# An antibody interface with a Paenibacillus VOC family protein

An isoleucine on a β-strand of the target, a VOC family protein from Paenibacillus, meets both chains of the starting antibody Fv, one of them backbone to backbone. All structures and binding changes described here are computed predictions, not measurements.

Target: MLVKGFNHLTINVKNLDKSLDFYTQILGLMIRHKGNKDPYLEWGTAWICLVEQENYSENIERKLGFDHIAFYIEEEYFMDAVKVLQENEVHIVRGPIQRGLGWTINFLDPDGIQLELHTSNLEERMKIWK

Starting design: VH: QVQLQQSGPELVRPGASVKMSCKASGYTFTSYFIHWVKQRPGQALEWIGMIGVKTGIATLNQKFRGKATLNVDKSSNTAYMQLSSLTSEDSAVYYCARYSALKLYWGQGTTLTVSS VL: DIQMTQSPASLSASVGETVTITCRASENIGLLLTWYQQKQGKSPQLLVYNADDLAEGVPSRFSGSGSGTQFSLKINSLQPEDFGGYFCQHIQNRILTFGGGTKLEVK

A model of the two together, with the target as the first chain:
Amino acid sequence: MLVKGFNHLTINVKNLDKSLDFYTQILGLMIRHKGNKDPYLEWGTAWICLVEQENYSENIERKLGFDHIAFYIEEEYFMDAVKVLQENEVHIVRGPIQRGLGWTINFLDPDGIQLELHTSNLEERMKIWK
Amino acid sequence: QVQLQQSGPELVRPGASVKMSCKASGYTFTSYFIHWVKQRPGQALEWIGMIGVKTGIATLNQKFRGKATLNVDKSSNTAYMQLSSLTSEDSAVYYCARYSALKLYWGQGTTLTVSS
Amino acid sequence: DIQMTQSPASLSASVGETVTITCRASENIGLLLTWYQQKQGKSPQLLVYNADDLAEGVPSRFSGSGSGTQFSLKINSLQPEDFGGYFCQHIQNRILTFGGGTKLEVK
């Protein structure tokens, strides 16, 4: 099985307009395709789809499954990103915090999906764990 | 209905300061940013800056640093812009606007005339 | 910073004609491009947002198109009330950027 890497993430959102404001204006994602209530967004090289599901129930109880997803950010832009998240009163789960030689911050989107910005990568992380 | 009601026309002398207001109604004032925009007669619109209503934190276009000061009063649902050291170049219509759902909602504008 | 270059700066046309106004972005902005009409002495009025979504109450003779760096506003079969100003707008990271504007005048 020859997998070449991560392709895209799809997120169910309760209110597409609210989510688009968050992803495009706070996080700075570009809208590449509108779809029928399922726009494709771009964040650097990452492809993110939002799908409006206004009838889905929100489940805030802890359970097994998806916890969060992390995106790479260059270290020189990390503290500017932290400032943007704080100034827009984004729900910060944890950070900014140093993880080995890298920095991380974890936060929630409007529907409680946890996102992370990380300045390091697996190769650098493994150097510390030898 | 979302409404942004701006203060009336101002006629001022060079070197003075002026403060104009933008009163919001029809939405939760603290949930959105307020943008300020300048338009000189016959010219394009220029972004002055924006202010986060909940935090009171402003971001200004570099061109307007030292010229404009943005503030909010949450108790009256009102945003304010002060312009200082006025010159004839500041004669313009000034708009406030709120961004939401991929759209801007505009106030009616405040006309400023700087004349000796 | 993103720059929006709008053309033409002025345009003369007759009632019943079809006109097209363009905006070029200095870099790829995806679909987040908005068109406004502005009558003299009035605040801007929304025509098209998200490149080609017609705002409520806007006549179907208006249409937007484009993506990336190139965008157009088309007005079919001009009516007397269509003469006035038009401009494009983009917003990125809460920074507003405006095109230079187009004055549409009766010939």

Numbering runs sequentially along each chain. Binder residues carry the prefix VH or VL, and all others belong to the target. Each trial modifies the baseline, the best design so far.

## The target strand and its surroundings

Trial 1 makes the substitution VL I29->Y in CDR-L1, where the isoleucine grazes target M30. The variant is predicted to perform worse than the baseline. Tyrosine also only grazes M30, so the contacts leave the loss unexplained.

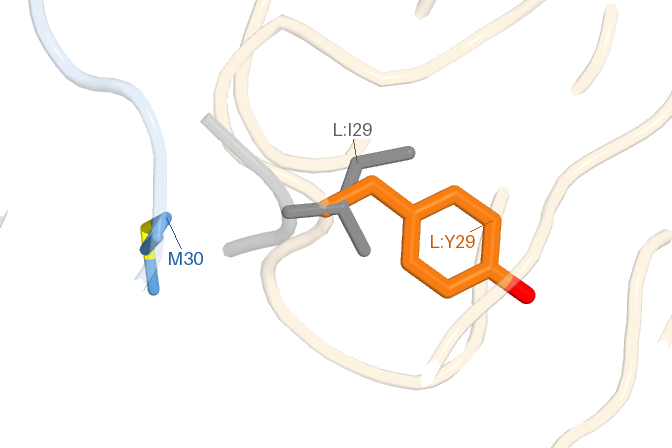
VL I29->Y beside target M30, with the old side chain gray, the new one orange and target residues blue. Dashes in these pictures mark polar contacts in a single prediction; the text follows the consensus of the predictions, so the two can differ.

Trial 2 tests VH F33->L in CDR-H1, at a residue in marginal contact with target N88. Predicted affinity stays about where it was. Leucine makes no steady contact, suggesting that the ring contributes little here.

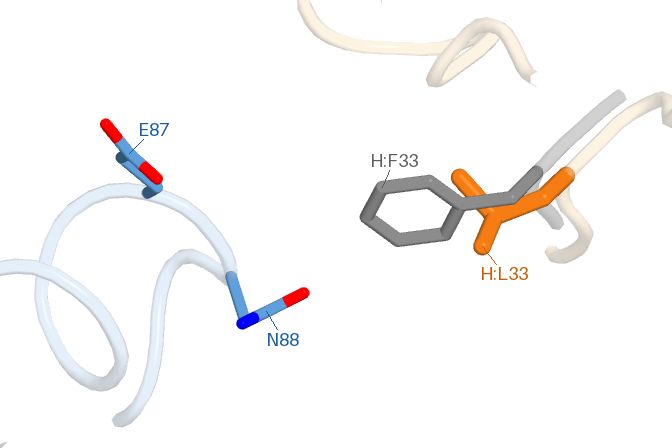
VH F33->L near target E87 and N88.

Trial 3 combines VH Y99->T and VL L31->Y. The VH tyrosine packs on target Q25, while the VL leucine lies along target I31 through K34 and shares a backbone hydrogen bond with I31. The computed verdict is a loss. VL Y31 lacks that bond and packs only on I31 and K34, VH T99 merely brushes D21, and VH A101 loses its bond to D21. Weaker strand pairing may matter, but neither substitution is isolated.

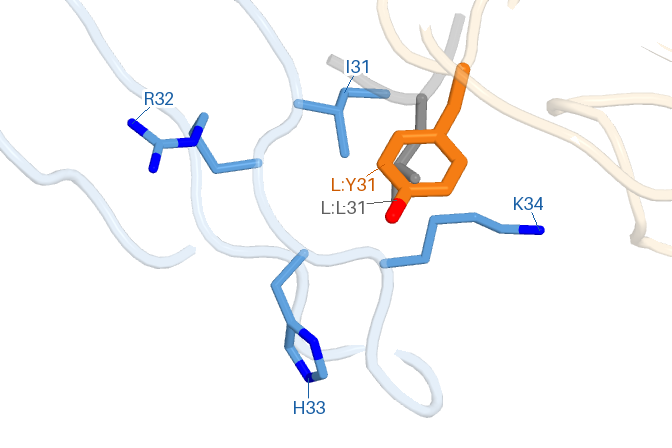
VL L31->Y along target I31, R32, H33 and K34.

## Around target Q25 and N88

Trial 4 pairs VH I57->H, at a residue resting on target E87, with VL N93->H, at one skimming T24, Q25 and G28. The variant is expected to bind about as well as the baseline. VH H57 has no steady contact, while VL H93 hydrogen-bonds to the Q25 backbone, so the effects may cancel.

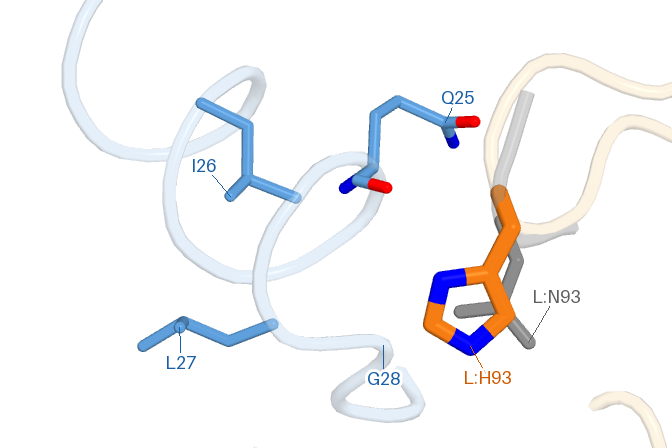
VL N93->H near target Q25 through G28.

Trial 5 introduces VL R94->N in CDR-L3. The arginine packs on target Q25, bonds to it through the backbone and also hydrogen-bonds to N88. The variant is predicted to outperform the baseline, and it becomes the new one. Asparagine keeps both Q25 contacts and gives up N88. Perhaps a short, neutral side chain is easier to accommodate than a long, charged one, though no added contact explains the gain.

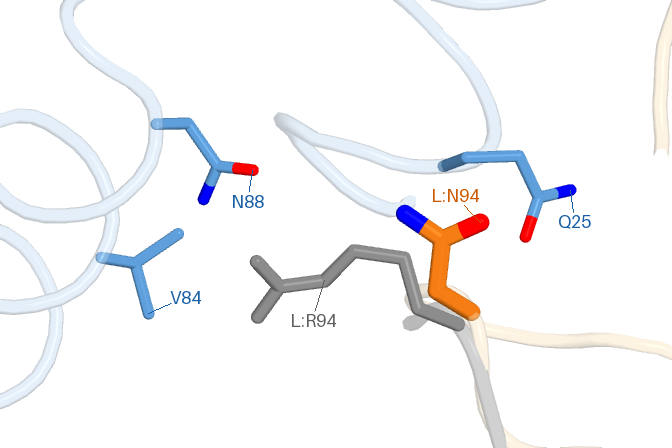
VL R94->N with target Q25, V84 and N88.

Trial 6 joins VH Y32->W, where tyrosine grazes target D21, with VL D52->Y, where aspartate forms a salt bridge with K34. Predicted affinity falls sharply. VH W32 packs on I26, VL Y52 has no steady partner, and VL N93 loses a backbone bond to Q25. The added bulk or the missing salt bridge could be responsible.

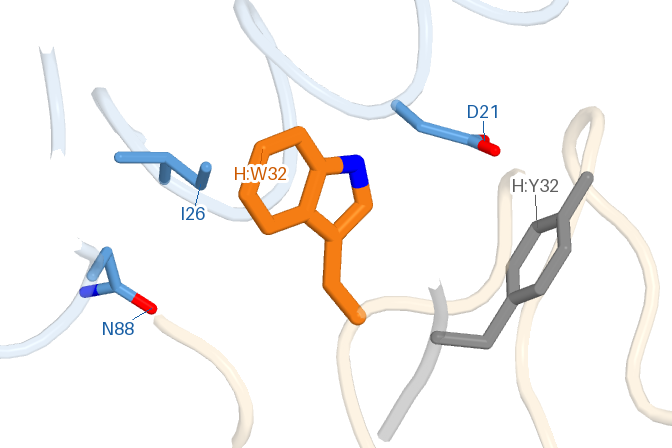
VH Y32->W near target D21, I26 and N88.

Trial 7 makes VH F33->Y, adding a hydroxyl to the ring that brushes target N88. The prediction is essentially neutral, and the baseline stands. Tyrosine hydrogen-bonds to N88, but such a bond may do little more than replace one to water.

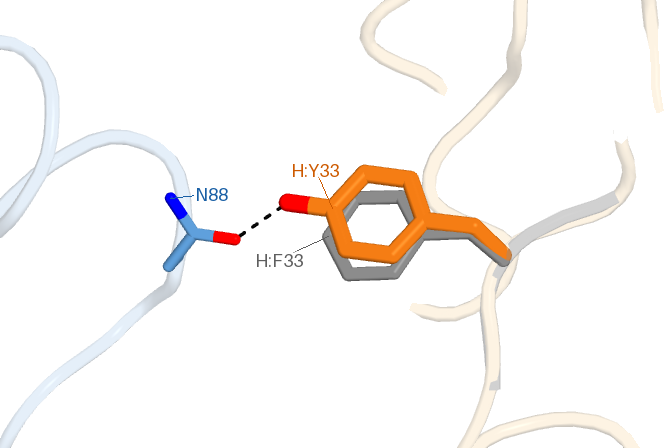
VH F33->Y beside target N88.

## CDR-L1 along the target strand

Trial 8 tests VL L32->M, where leucine only just reaches target Q25. The variant is a stronger predicted binder and becomes the baseline. Methionine packs on T24, M30 and I31, and new backbone hydrogen bonds link VL I91 to Q25 and VL N93 to T24. Its flexible, unbranched side chain probably fills the largely nonpolar space between helix and strand, letting CDR-L3 settle.

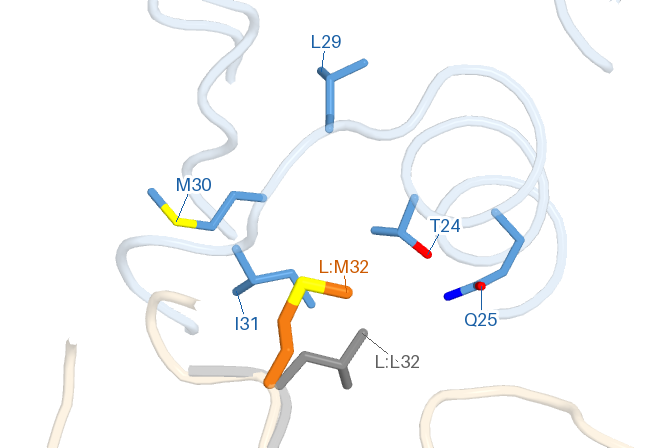
VL L32->M among target T24, Q25, L29, M30 and I31.

Trial 9 makes VL M32->R, replacing the methionine that contacts target T24, M30 and I31. The variant performs far worse in the prediction. The Fv adopts a different pose, with the arginine forming a salt bridge to target E42 but lying near the like charge of target R32. The methionine's niche apparently cannot accept this charged group.

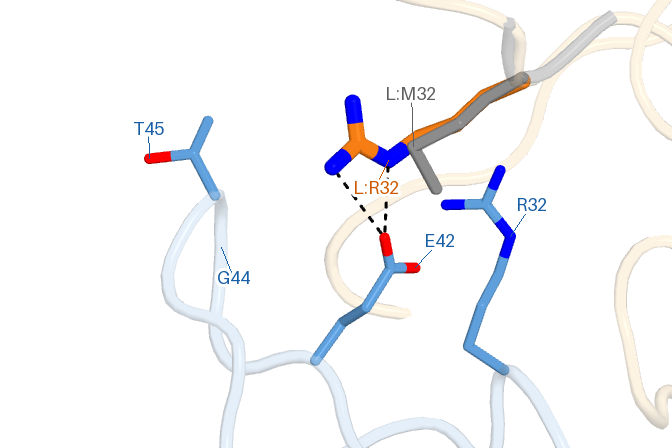
VL M32->R near target R32 and E42, with the old binder laid onto the new pose.

Trial 10 combines VH Y99->S and VL L31->I. The tyrosine packs on and hydrogen-bonds to target Q25, and the leucine pairs with the strand from I31 to K34. Predicted affinity rises, and both substitutions are carried forward. VL I31 keeps every strand contact, VH S99 barely reaches D21, and VH S100 loses a bond to D21. Isoleucine's β-branching may suit an extended backbone, but the contacts do not explain the gain, and neither substitution can take sole credit.

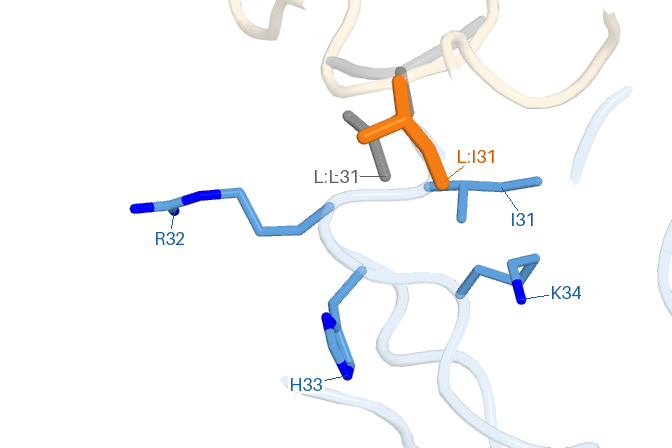
VL L31->I along target I31 through K34.

## CDR-H3 and the contacts flanking it

Trial 11 places VH S100->E at a serine lightly touching target D17 and D21. The computed result is a large loss. No reliable pose emerges, plausibly because the new carboxylate would be repelled by both aspartates.

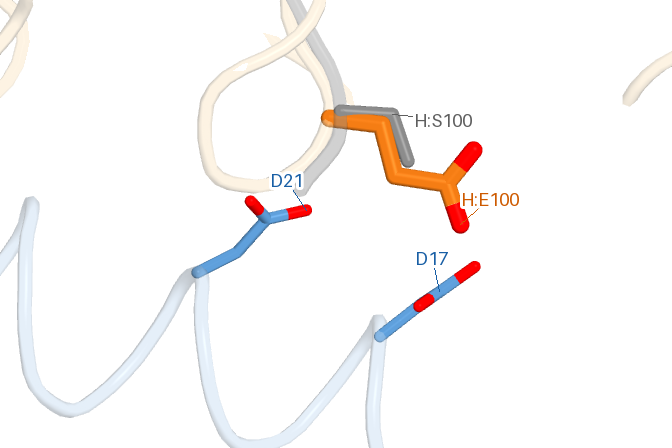
VH S100->E near target D17 and D21, with the variant laid onto the earlier design's pose.

Trial 12 tests VH L102->I, where leucine packs on target I31. The variant is a weaker predicted binder. Isoleucine loses that contact and only grazes D17, while VH A101 shifts from D17 to L20. Leucine's particular shape seems necessary for reaching the strand.

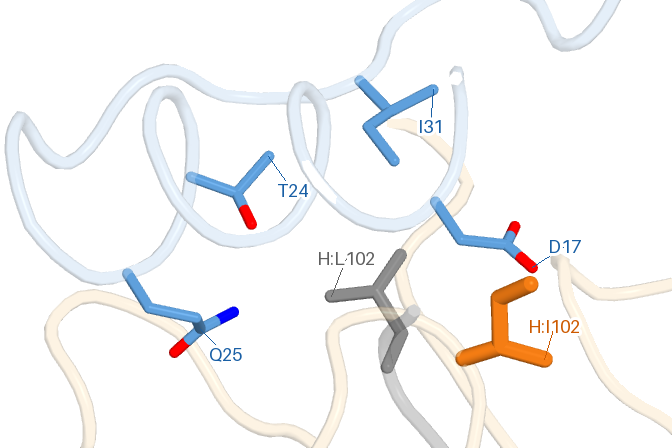
VH L102->I with target D17, T24, Q25 and I31.

Trial 13 makes VL D52->W in CDR-L2, where the aspartate now only brushes target K34. The variant is predicted to perform on par with the baseline, which is retained. Tryptophan finds no steady contact, so this position appears peripheral in the current design. That hints at VH W32 as the liability in trial 6, although the baseline and the VL substitution both differ.

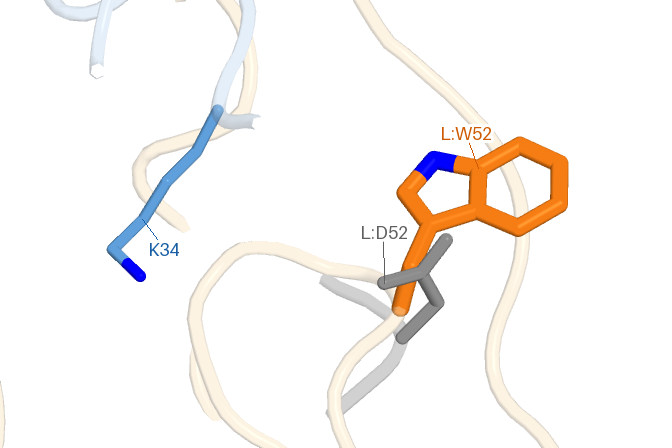
VL D52->W near target K34.

Trial 14 couples VH K54->V with VL I31->N. The lysine packs on target E89 and forms a salt bridge with it, and the isoleucine runs along target I31 through K34. Predicted affinity drops steeply. Valine keeps the packing without the salt bridge, and VH T55 leaves N88. Asparagine retains the backbone bond but packs only on target I31. Either substitution could account for the decline.

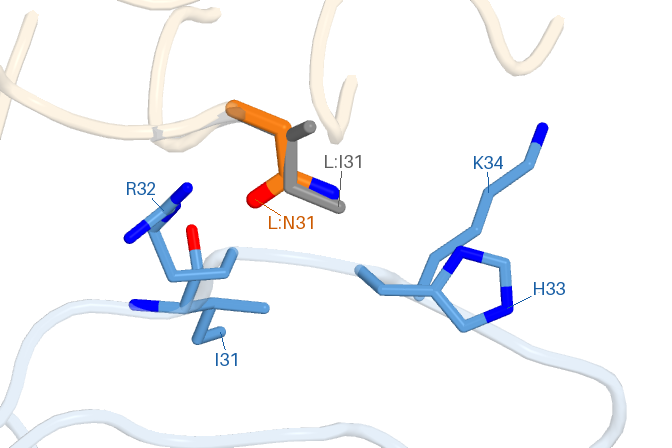
VL I31->N along target I31 through K34.

Trial 15 introduces VH L102->K at the leucine resting on target I31. The modelled verdict is a loss. Like isoleucine, lysine leaves I31 and barely reaches D17, forming no salt bridge, while VH A101 again moves to L20. The lost nonpolar contact is the likely common cause.

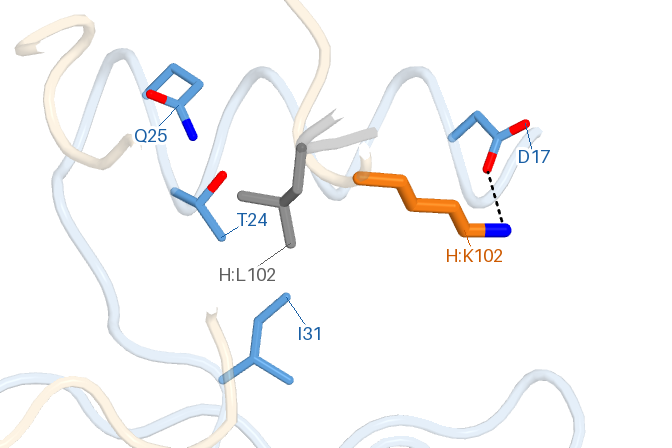
VH L102->K with target D17, T24, Q25 and I31.

Trial 16 applies VL I31->N alone, at the residue paired with the target strand. The variant is a much weaker predicted binder. It has no dependable pose, which suggests that this position needs nonpolar packing as well as its backbone bond. This substitution could suffice to explain trial 14, leaving the value of VH K54 unresolved.

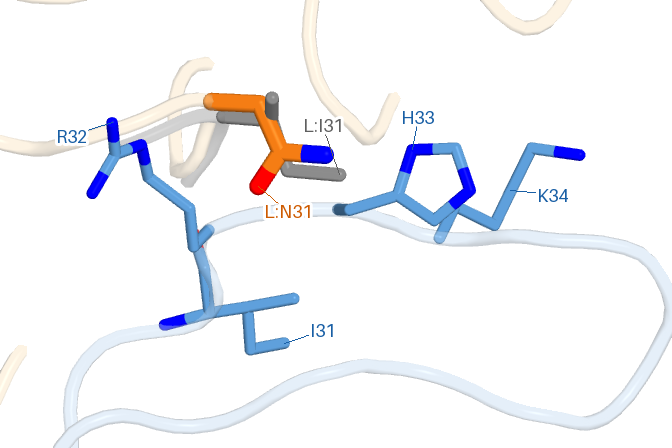
VL I31->N beside target I31 through K34, with the variant laid onto the earlier design's pose.

Trial 17 combines VH A101->M and VH L102->Y. The alanine packs on target D17 and bonds through its backbone to D21, and the leucine contacts I31. The variant is predicted to perform far worse than the baseline. Methionine reaches L20 and I31 but lacks the D21 bond, and tyrosine only grazes D17. Together, the larger side chains probably displace the loop.

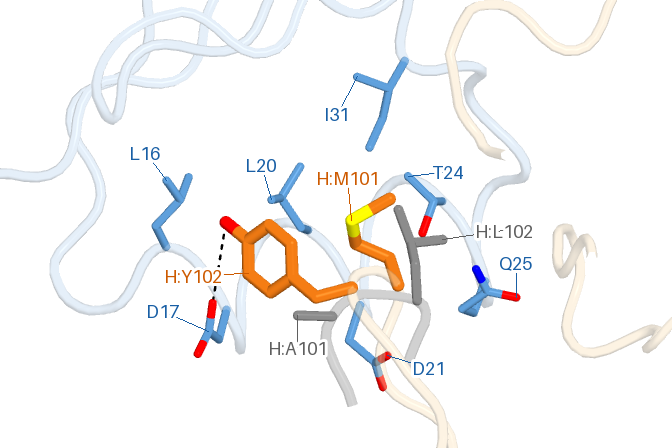
VH A101->M and VH L102->Y near target D17, L20, D21 and I31.

## The interface as a whole

The best design is that of trial 10, carrying VH Y99->S, VL L31->I, VL L32->M and VL R94->N. It is predicted to bind far better than the starting Fv, and its modelled interface is confident.

Final design: VH: QVQLQQSGPELVRPGASVKMSCKASGYTFTSYFIHWVKQRPGQALEWIGMIGVKTGIATLNQKFRGKATLNVDKSSNTAYMQLSSLTSEDSAVYYCARSSALKLYWGQGTTLTVSS VL: DIQMTQSPASLSASVGETVTITCRASENIGIMLTWYQQKQGKSPQLLVYNADDLAEGVPSRFSGSGSGTQFSLKINSLQPEDFGGYFCQHIQNNILTFGGGTKLEVK

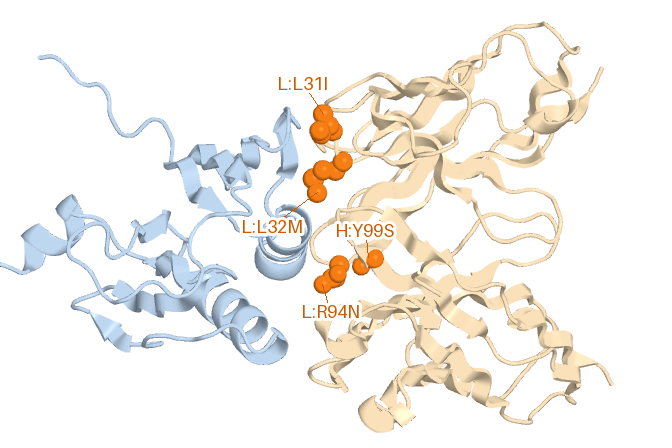
The final complex, with the target pale blue, the binder pale orange and side chains that differ from the start as orange spheres.

The predictions favor nonpolar side chains of particular shapes around target I31: isoleucine or leucine at VL 31 to pair with the strand, methionine at VL 32 against T24, M30 and I31, and leucine at VH 102. On the neighboring helix, they favor backbone hydrogen bonds from CDR-L3 to T24 and Q25, with asparagine preferred to arginine at VL 94. The best design also keeps small residues at VH 99 to 101, near D17 and D21, and salt bridges from VH K54 to E89 and VL D53 to K34, whose individual worth is untested.

VH 33 tolerates the substitutions tried, as does VL 52 in the best design. The predictions disfavor tyrosine at VL 29, asparagine at VL 31, arginine at VL 32, an acid at VH 100, and replacing the leucine at VH 102.